# Binder substitutions against a nuclear transport factor 2 family protein

The target is a bacterial nuclear transport factor 2 family protein.

Target sequence: MQPEEIRAIIKQAGDAWVKEDAEAFASLFGQEGEFIVPGNRWVGRDTIRDVAEGFFKSYSNIKVEIKQIIIEGDRAAVEWYWEDREDATNRLNRADDAIVIEFKNDQIVRFREYIDTQTWGG

Starting minibinder: MNYEQFDENISDEKLLKIIDQYAELLDDLADILEKLGEEDYENAKEIINMVFRVYKRLLRRYEERQRKKNQ

This is the structural model for those sequences.
């Protein structure tokens, strides 16, 4: 993939979270794509869409600021600032996320996200 | 999208799984860095330091729990 195509997909991923658009986020993945966060792993577009929809039922006011994108072949290392609000408590969550993304056939095949949160004292 | 790593009542099994996932990320980042030029090294250093800081904190938490079991 060209670097500019990789950057565009990463921007679309961030934008999908900001717009609370679970279908837009899931559609970036290959049919068997992996979404990995601390403690969980989900496989497949339908599962990833359902996970994002579930998140939006409890969290809102999402902000994403991409800080860095480092591209190596068909992979990228990403740093972005994340902010959300937990609806039940109004607690503001703020984090710096590290993400490693693997691409194949112009789709995300693995999205590994790890979190250094400011809210929980890192 | 998952805040379980911040739950102080997380099981030892789940905590170790999370630690292993952080180790896998660090391995991926190290492999990426090995293949990058010098300019990208400084840009990647912040990401690695962030991940490693969290990894160390999680590992210390796990080791403390094991120490208590062995005493």
């Amino acid at each position: 993939m060209q670097p500019e195509e990789i950057r565009a997909i990463i921007k679309q991923a961030g934008d999908a979270w900001v717009k609370e658009d679970a279908e837009a986020f899931a559609s970036l993945f290959g049919q068997e794509g992996e979404f990995i966060v601390p403690g969980n792993r989900w496989v497949g577009r339908d599962t990833i869409r359902d996970v994002a929809e579930g998140f939006f039922k409890s969290y809102s006011n999402i902000k994403v600021e991409i800080k860095q994108i480092i591209i190596e072949g068909d992979r990228a290392a990403v740093e972005w600032y994340w902010e959300d609000r937990e609806d039940a408590t109004n607690r503001l969550n703020r984090a710096d996320d590290a993400i490693v993304i693997e691409f194949k056939n112009d789709q995300i095949v693995r999205f590994r996200e790890y979190i250094d949160t400011q809210t929980w004292g890192g | 999208m998952n805040y379980e790593q911040f739950d102080e009542n997380i099981s030892d099994e789940k905590l170790l799984k999370i630690i292993d996932q952080y180790a896998e990320l660090l391995d991926d980042l190290a492999d990426i860095l090995e293949k990058l030029g010098e300019e990208d090294y400084e840009n990647a250093k912040e990401i690695i330091n962030m991940v490693f800081r969290v990894y160390k904190r999680l590992l210390r938490r796990y080791e403390e729990r094991q120490r208590k079991k062995n005493q």

All structures and outcomes here are computed predictions, not measurements.

## 1. Ile48Leu

Ile48, in the binder's second helix, makes no lasting contact with the target. Is binding predicted to be lost with Ile48Leu?

Result: No, it improves, and this variant becomes the current lead. Leucine stays clear of the target too, while binder Ala44 now meets target Ile70 and binder Arg53 loses its salt bridge to target Asp116. The contacts offer no clear explanation; leucine's greater preference for helices may help.

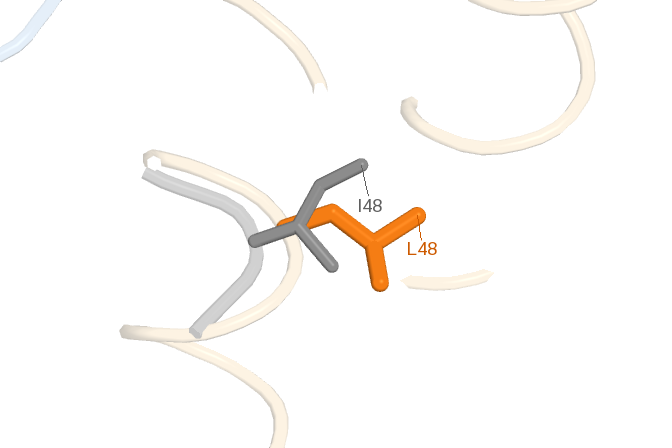
Ile48Leu, with the old side chain gray and the new one orange; target residues, blue in the close-ups, are too distant to appear here. These views use one predicted model apiece and draw its polar contacts as dashes; only those that persist from model to model count as bonds in the text.

## 2. Lys14Asn/Ile18Val/Asn43Tyr

In the first helix, Lys14 hydrogen-bonds to the backbone of target Gly39, and Ile18 rests on target Pro38 and Gly39. Asn43, in the second, touches target Gln68 and Ile70. If the current lead acquires these substitutions, which way does predicted binding move?

Result: Sharply downward. Tyr43 keeps the same neighbors, but Asn14 and Val18 both let go of Gly39. A looser hold on that target loop may be responsible.

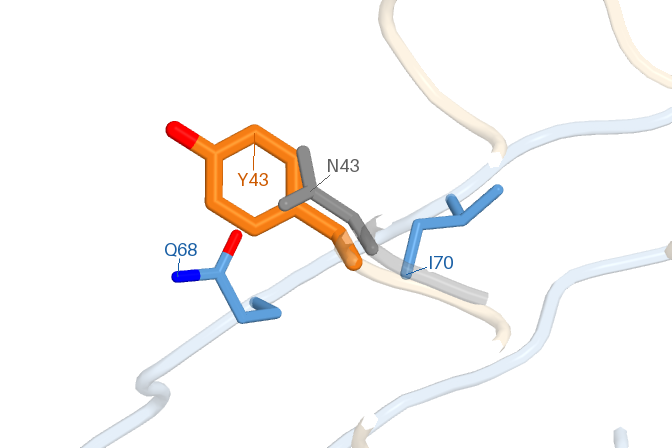
Asn43Tyr beside target Gln68 and Ile70.

## 3. Ile32Trp

Ile32, in the first helix, lies against target Glu72, Arg75 and Val100. Where does Ile32Trp land relative to the current lead?

Result: Below it in predicted binding. The ring touches target Arg75, Ala76 and Ala77 but leaves Glu72 and Val100, and binder Glu24 loses its salt bridge to target Arg112. In this setting, the extra bulk may shift the helix.

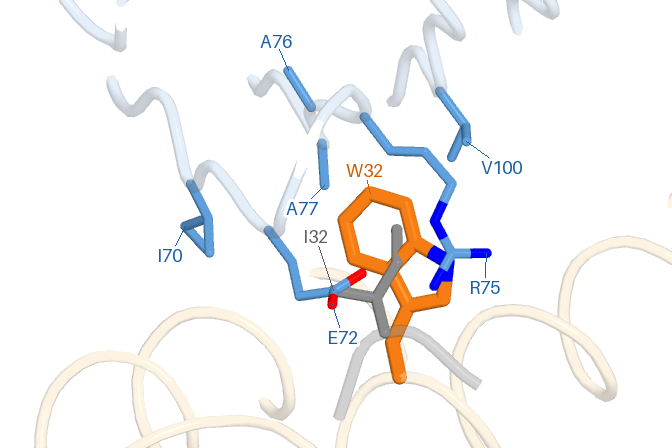
Ile32Trp among target Glu72, Arg75, Ala76, Ala77 and Val100.

## 4. Ile18Gln/Ile32Val/Asn43Gly

Ile18 covers target Pro38 and Gly39, Ile32 meets target Glu72, Arg75 and Val100, and Asn43 touches target Gln68 and Ile70. Does predicted binding get worse or better with this variant?

Result: Much worse. Gln18 retains only Pro38, while Val32 and Gly43 merely graze the target. Thinner packing at all three sites is a plausible cause, and glycine may also destabilize the helix.

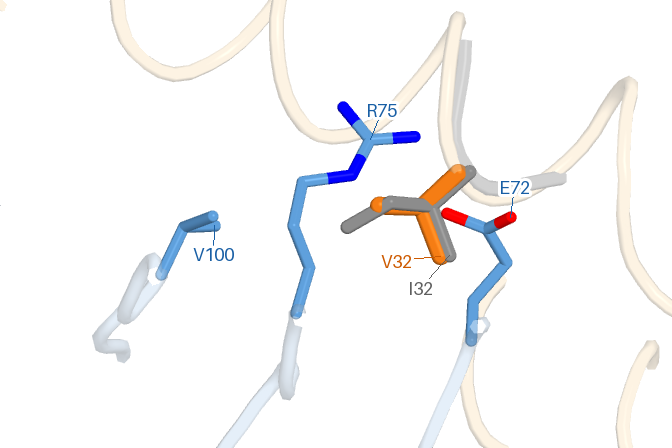
Ile32Val near target Glu72, Arg75 and Val100.

## 5. Ile18Thr

Ile18 supplies a nonpolar surface against target Pro38 and Gly39. Is binding expected to suffer with Ile18Thr?

Result: Yes, it declines. Threonine touches only Pro38, and binder Gln21 loses its hydrogen bond to the backbone of target Val37. With the substitution isolated, the inference is firmer: this loop seems to favor isoleucine's fuller, nonpolar cover.

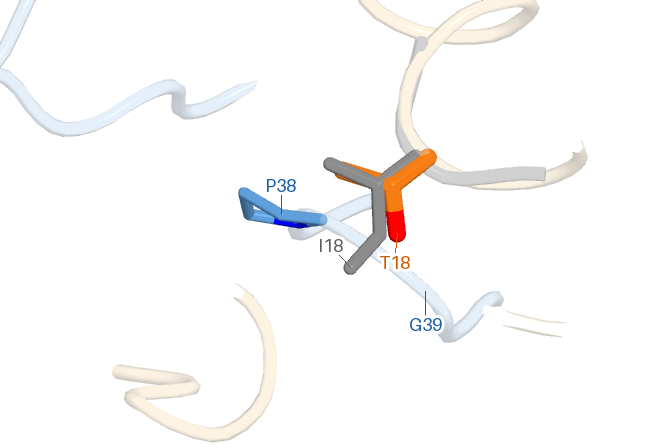
Ile18Thr beside target Pro38 and Gly39.

## 6. Lys14Glu/Asp31Glu/Ile47Leu

Lys14 bonds to the backbone of target Gly39, Asp31 forms a salt bridge with target Arg75, and Ile47 sits on target Ala77 and Glu79. Were the current lead to take these substitutions, where would predicted binding go?

Result: Downward. Glu31 keeps the salt bridge and Leu47 adds target Ala98, but glutamate at 14 cannot replace lysine as a hydrogen-bond donor. That loss may matter, although binder Lys17 takes up a bond to Gly39.

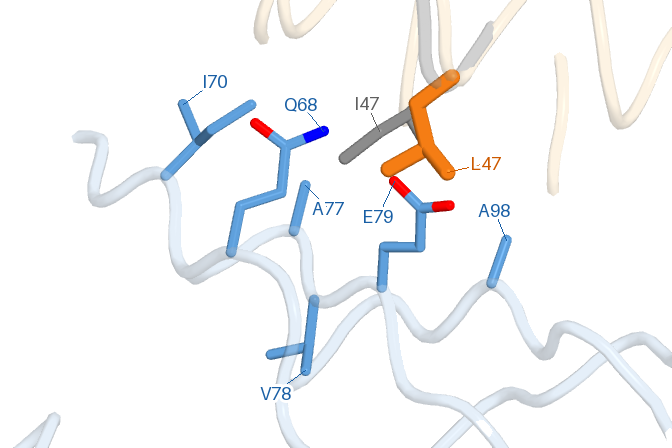
Ile47Leu near target Ala77, Glu79 and Ala98.

## 7. Asn2Leu/Lys17Thr/Gln21Asp/Ile47Thr

Asn2 touches target Val37, and Lys17 has no regular partner. Gln21 hydrogen-bonds to the backbone of target Val37, Gly39 and Asn40, while Ile47 contacts target Ala77 and Glu79. How does this variant compare with the current lead?

Result: Its predicted binding falls far below. Leu2 adds target Trp42 and Phe55, but binder Met1 loses target Trp17 and Phe55. Thr17 meets Gly39. Asp21 pairs with target Arg112 yet keeps only the Gly39 backbone bond, and Thr47 hardly reaches the target. The lost backbone bonds and packing probably outweigh the additions.

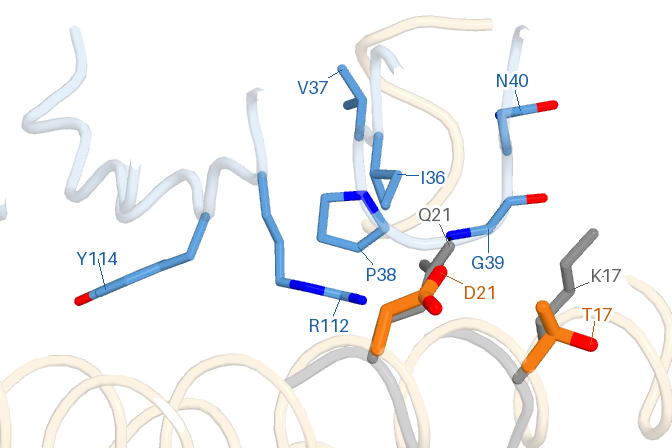
Gln21Asp and Lys17Thr near target Val37, Pro38, Gly39, Asn40 and Arg112.

## 8. Met1Asn/Tyr3Ser/Met50Tyr

In the binder's N-terminal loop, Met1 nestles among target Trp17, Phe35 and Phe55. Tyr3 hydrogen-bonds to target Trp82 and Asp84 and touches target Phe55, Tyr59, Asn93 and Ile115. Met50, in the second helix, contacts target Glu79. Is predicted binding better or worse after these substitutions?

Result: Far worse. Ser3 has no lasting contact, and Asn1 and Tyr50 only brush the target. Small polar side chains probably cannot fill the aromatic pocket that Met1 and Tyr3 occupy, though position 50 may share the blame.

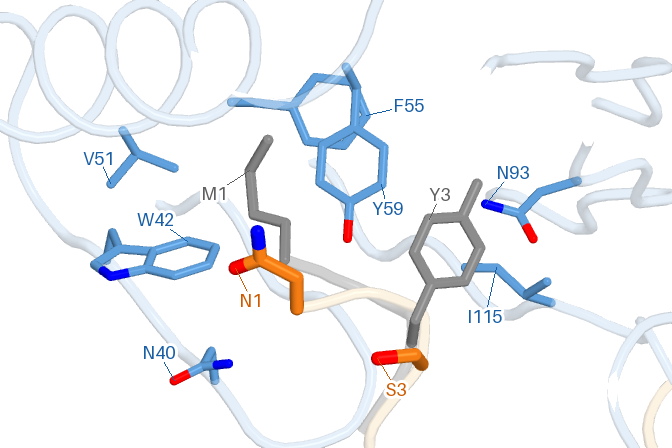
Met1Asn and Tyr3Ser near target Asn40, Phe55, Tyr59 and Ile115.

## 9. Gln5Tyr/Phe6His/Ile18Lys/Lys35Gln

Gln5 touches target Pro38, Phe6 rests on target Ile115 and Thr117, Ile18 covers target Pro38 and Gly39, and Lys35 lies against target Glu72. Does this variant lose predicted binding?

Result: Yes, heavily. Tyr5 now bonds to target Trp82 and Asp84, while binder Tyr3 moves toward target Trp42. His6 turns to target Arg91, Lys18 loses Gly39, and Gln35 stays by Glu72. The N-terminal loop appears to slip out of register, and replacing Ile18 may add to the cost.

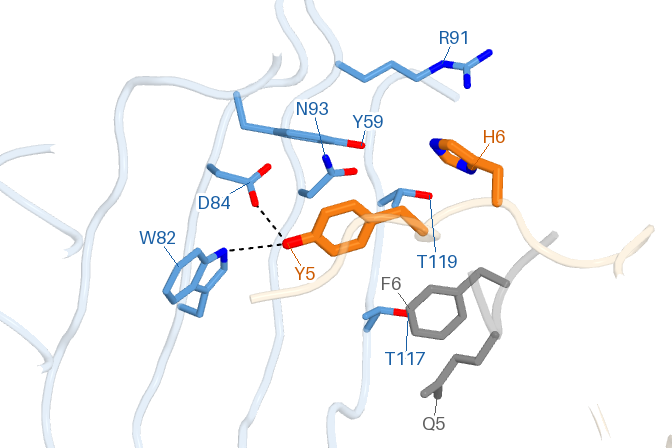
Gln5Tyr and Phe6His near target Trp82, Asp84 and Arg91, with the old binder laid onto the new pose.

## 10. Met1Val/Asp31Glu/Arg53Ala

Met1 contacts target Trp17, Phe35 and Phe55, Asp31 pairs with target Arg75, and Arg53 has no consistent partner in the current lead. Which direction would predicted binding take with these substitutions?

Result: It stays about flat, so the current lead is kept. Val1 retains those aromatic neighbors and adds target Trp42, Glu31 preserves the salt bridge, and Ala53 remains unengaged. Conserving nonpolar character at 1 and negative charge at 31 seems sufficient.

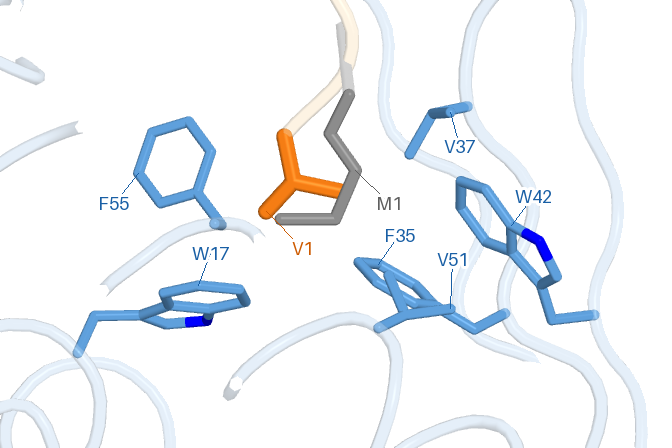
Met1Val among target Trp17, Phe35, Trp42 and Phe55.

## 11. Met1Val/Lys17Arg/Leu25Met/Leu36Met

Met1 sits in the aromatic pocket, and Lys17 is free. Leu25 touches target Val100, Arg112 and Tyr114, while Leu36, between the helices, touches target Ile70 and Glu72. Where does this variant fall against the current lead?

Result: On par in predicted binding, and it is not carried forward. Val1 and Met36 keep the same partners, Arg17 skims target Gly39, and Met25 trades Arg112 for target Ala98 and Ile99. These sites appear to tolerate chemically similar replacements.

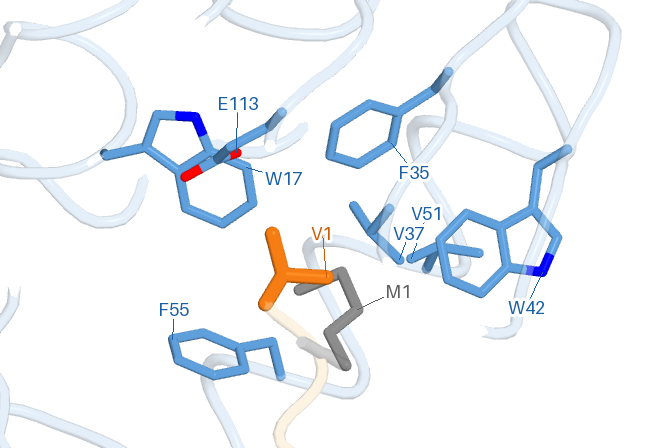
Met1Val beside target Trp17, Phe35 and Phe55.

## 12. Met1Pro/Ile32Trp/Val54Thr

Met1 meets target Trp17, Phe35 and Phe55, Ile32 meets target Glu72, Arg75 and Val100, and Val54, in the second helix, leans on target Asp116. Is binding expected to worsen or improve?

Result: It improves, making this the current lead. Pro1 fits against target Trp17, Phe55 and Trp82, and Trp32 spans target Glu72, Arg75, Ala76 and Ala77. Thr54 hydrogen-bonds to the backbone of target Thr117, which valine's side chain cannot do, and binder Arg53 regains its salt bridge to Asp116. Since Ile32Trp alone is unfavorable, the gain presumably depends on one or both of its companions.

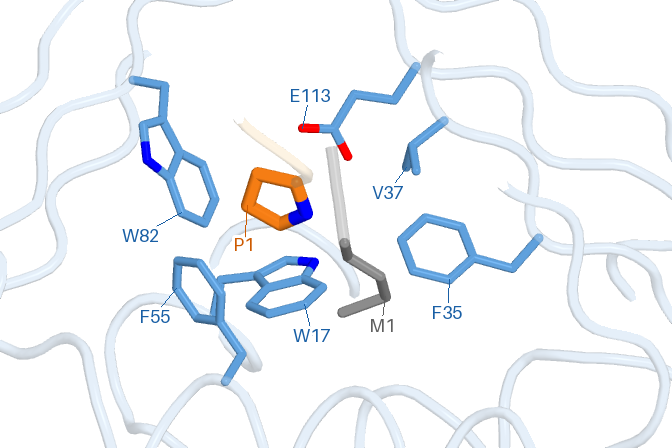
Met1Pro near target Trp17, Phe55 and Trp82, with the old binder laid onto the new pose.

## 13. Asn43Ser

Asn43 lies against target Gln68 and Ile70. Does Asn43Ser cost predicted binding?

Result: No, it is about preserved, and the current lead stands. Serine hydrogen-bonds to Gln68 and still touches Ile70, so the new bond may simply offset its smaller surface.

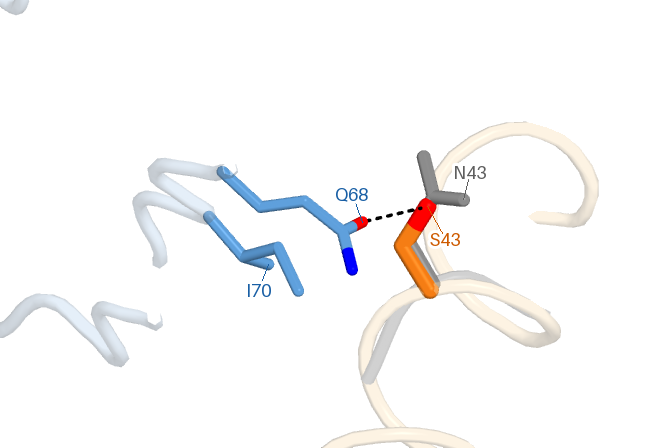
Asn43Ser beside target Gln68 and Ile70.

## 14. Trp32Phe/Asp40Asn/Ile47Lys/Met50Tyr

Trp32 covers target Glu72 and Arg75 through Ala77, and Asp40 touches target Ile70. Ile47 rests on target Ala77 through Glu79, and Met50 reaches target Glu79, Asp96 through Ala98, and Asp116. With these substitutions, which way would predicted binding shift?

Result: Steeply downward. The binder cannot be placed reliably, so its new contacts are unknown. A charge at 47 or a rigid ring at 50 might disrupt packing on the target's sheet, but neither is tested alone.

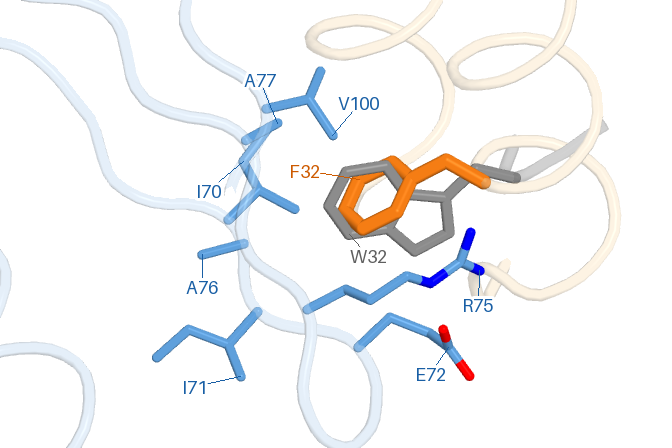
Trp32Phe near target Glu72, Arg75, Ala76 and Ala77.

## 15. Leu25Ala/Tyr41Lys/Asn43Ser/Glu46Lys

Leu25 contacts target Val100, Arg112 and Tyr114, Tyr41 has no lasting partner, and Asn43 touches target Gln68 and Ile70. Glu46 hydrogen-bonds to Gln68 but sits near the like-charged target Glu79. Where does this variant land relative to the current lead?

Result: Above it in predicted binding, and it takes over. Ala25 keeps only Tyr114, Lys41 stays free, Ser43 bonds to Gln68, and Lys46 just brushes Gln68. Binder Asp28 gains a salt bridge to target Arg75. Relieving repulsion with Glu79 may help, as may a closer helix fit around alanine. Asn43Ser alone is neutral, and the others are not isolated.

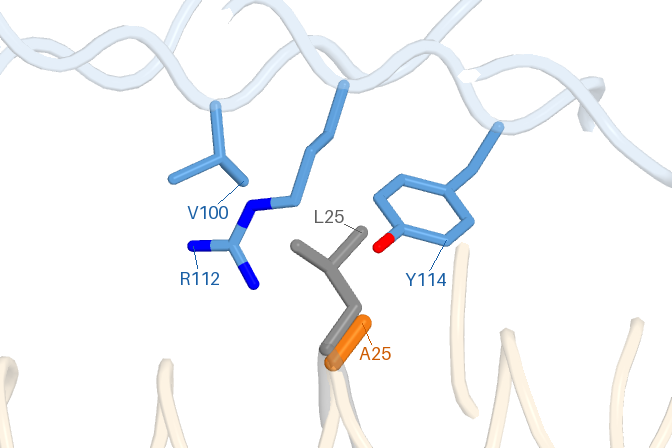
Leu25Ala near target Val100, Arg112 and Tyr114.

## 16. Asn2Gln/Lys35Arg/Arg53Lys/Arg57Lys

Asn2 touches target Val37 and bonds to the backbone of target Pro38, while Lys35 grazes target Glu72. Arg53 pairs with target Asp116 and touches target Gln118, and Arg57 hydrogen-bonds to target Thr117. Does predicted binding get worse or better?

Result: Much worse. Arg35 pairs with Glu72, though near the like-charged target Arg75, and both new lysines pair with Asp116. Gln2 reaches target Trp42 but loses the Pro38 bond, Lys57 loses the Thr117 bond, and binder Tyr3 leaves target Ile115 and Trp120. The added salt bridges apparently cannot compensate for those losses.

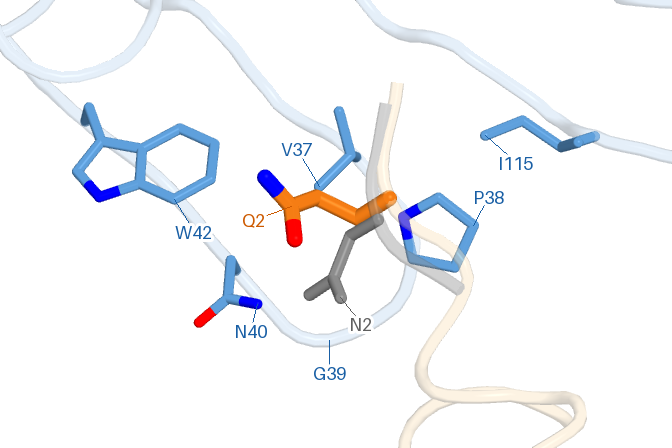
Asn2Gln near target Val37, Pro38 and Trp42.

## The best design and what the predictions favor

Variant 15 is the best overall, with a confidently modelled interface and far better predicted binding than the start. It carries Met1Pro/Leu25Ala/Ile32Trp/Tyr41Lys/Asn43Ser/Glu46Lys/Ile48Leu/Val54Thr.

Final sequence: PNYEQFDENISDEKLLKIIDQYAEALDDLADWLEKLGEEDKESAKKILNMVFRTYKRLLRRYEERQRKKNQ

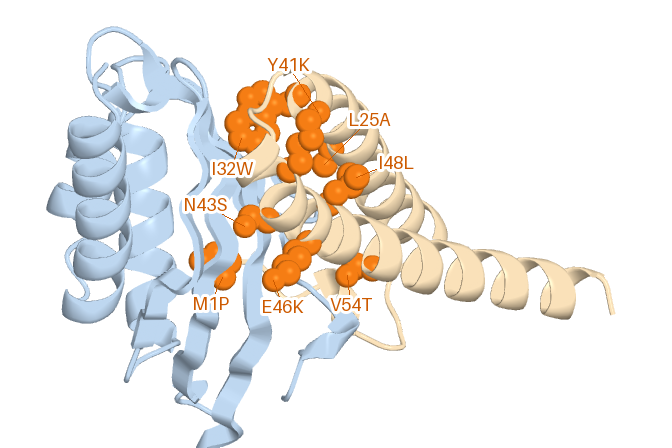
The final complex, with the target pale blue, the binder pale orange and side chains that differ from the start as orange spheres.

At the binder's N-terminus, the predictions favor a nonpolar residue at 1 against target Trp17 and Phe55, Asn2 beside target Pro38, Tyr3 bonded to target Trp82 and Asp84, and Phe6 on target Ile115.

Along the first helix, they favor Lys14, Ile18 and Gln21 holding the target's Val37 to Gly39 stretch, and Asp28 facing target Arg75 and Arg112. Alanine suffices at 25, while Trp32 appears in an improved design only alongside other substitutions.

On the second helix, they favor a small polar residue at 43, Ile47 and Met50 against the target's sheet, and Leu48 away from the interface. Arg53, Thr54 and Arg57 supply polar contacts around target Asp116 and Thr117.

The predictions argue against small polar residues at 1 and 3, replacing Ile18, polar or charged residues at 47, tyrosine at 50, and trading hydrogen bonds for salt bridges. Of these cautions, only the one at 18 rests on an isolated substitution.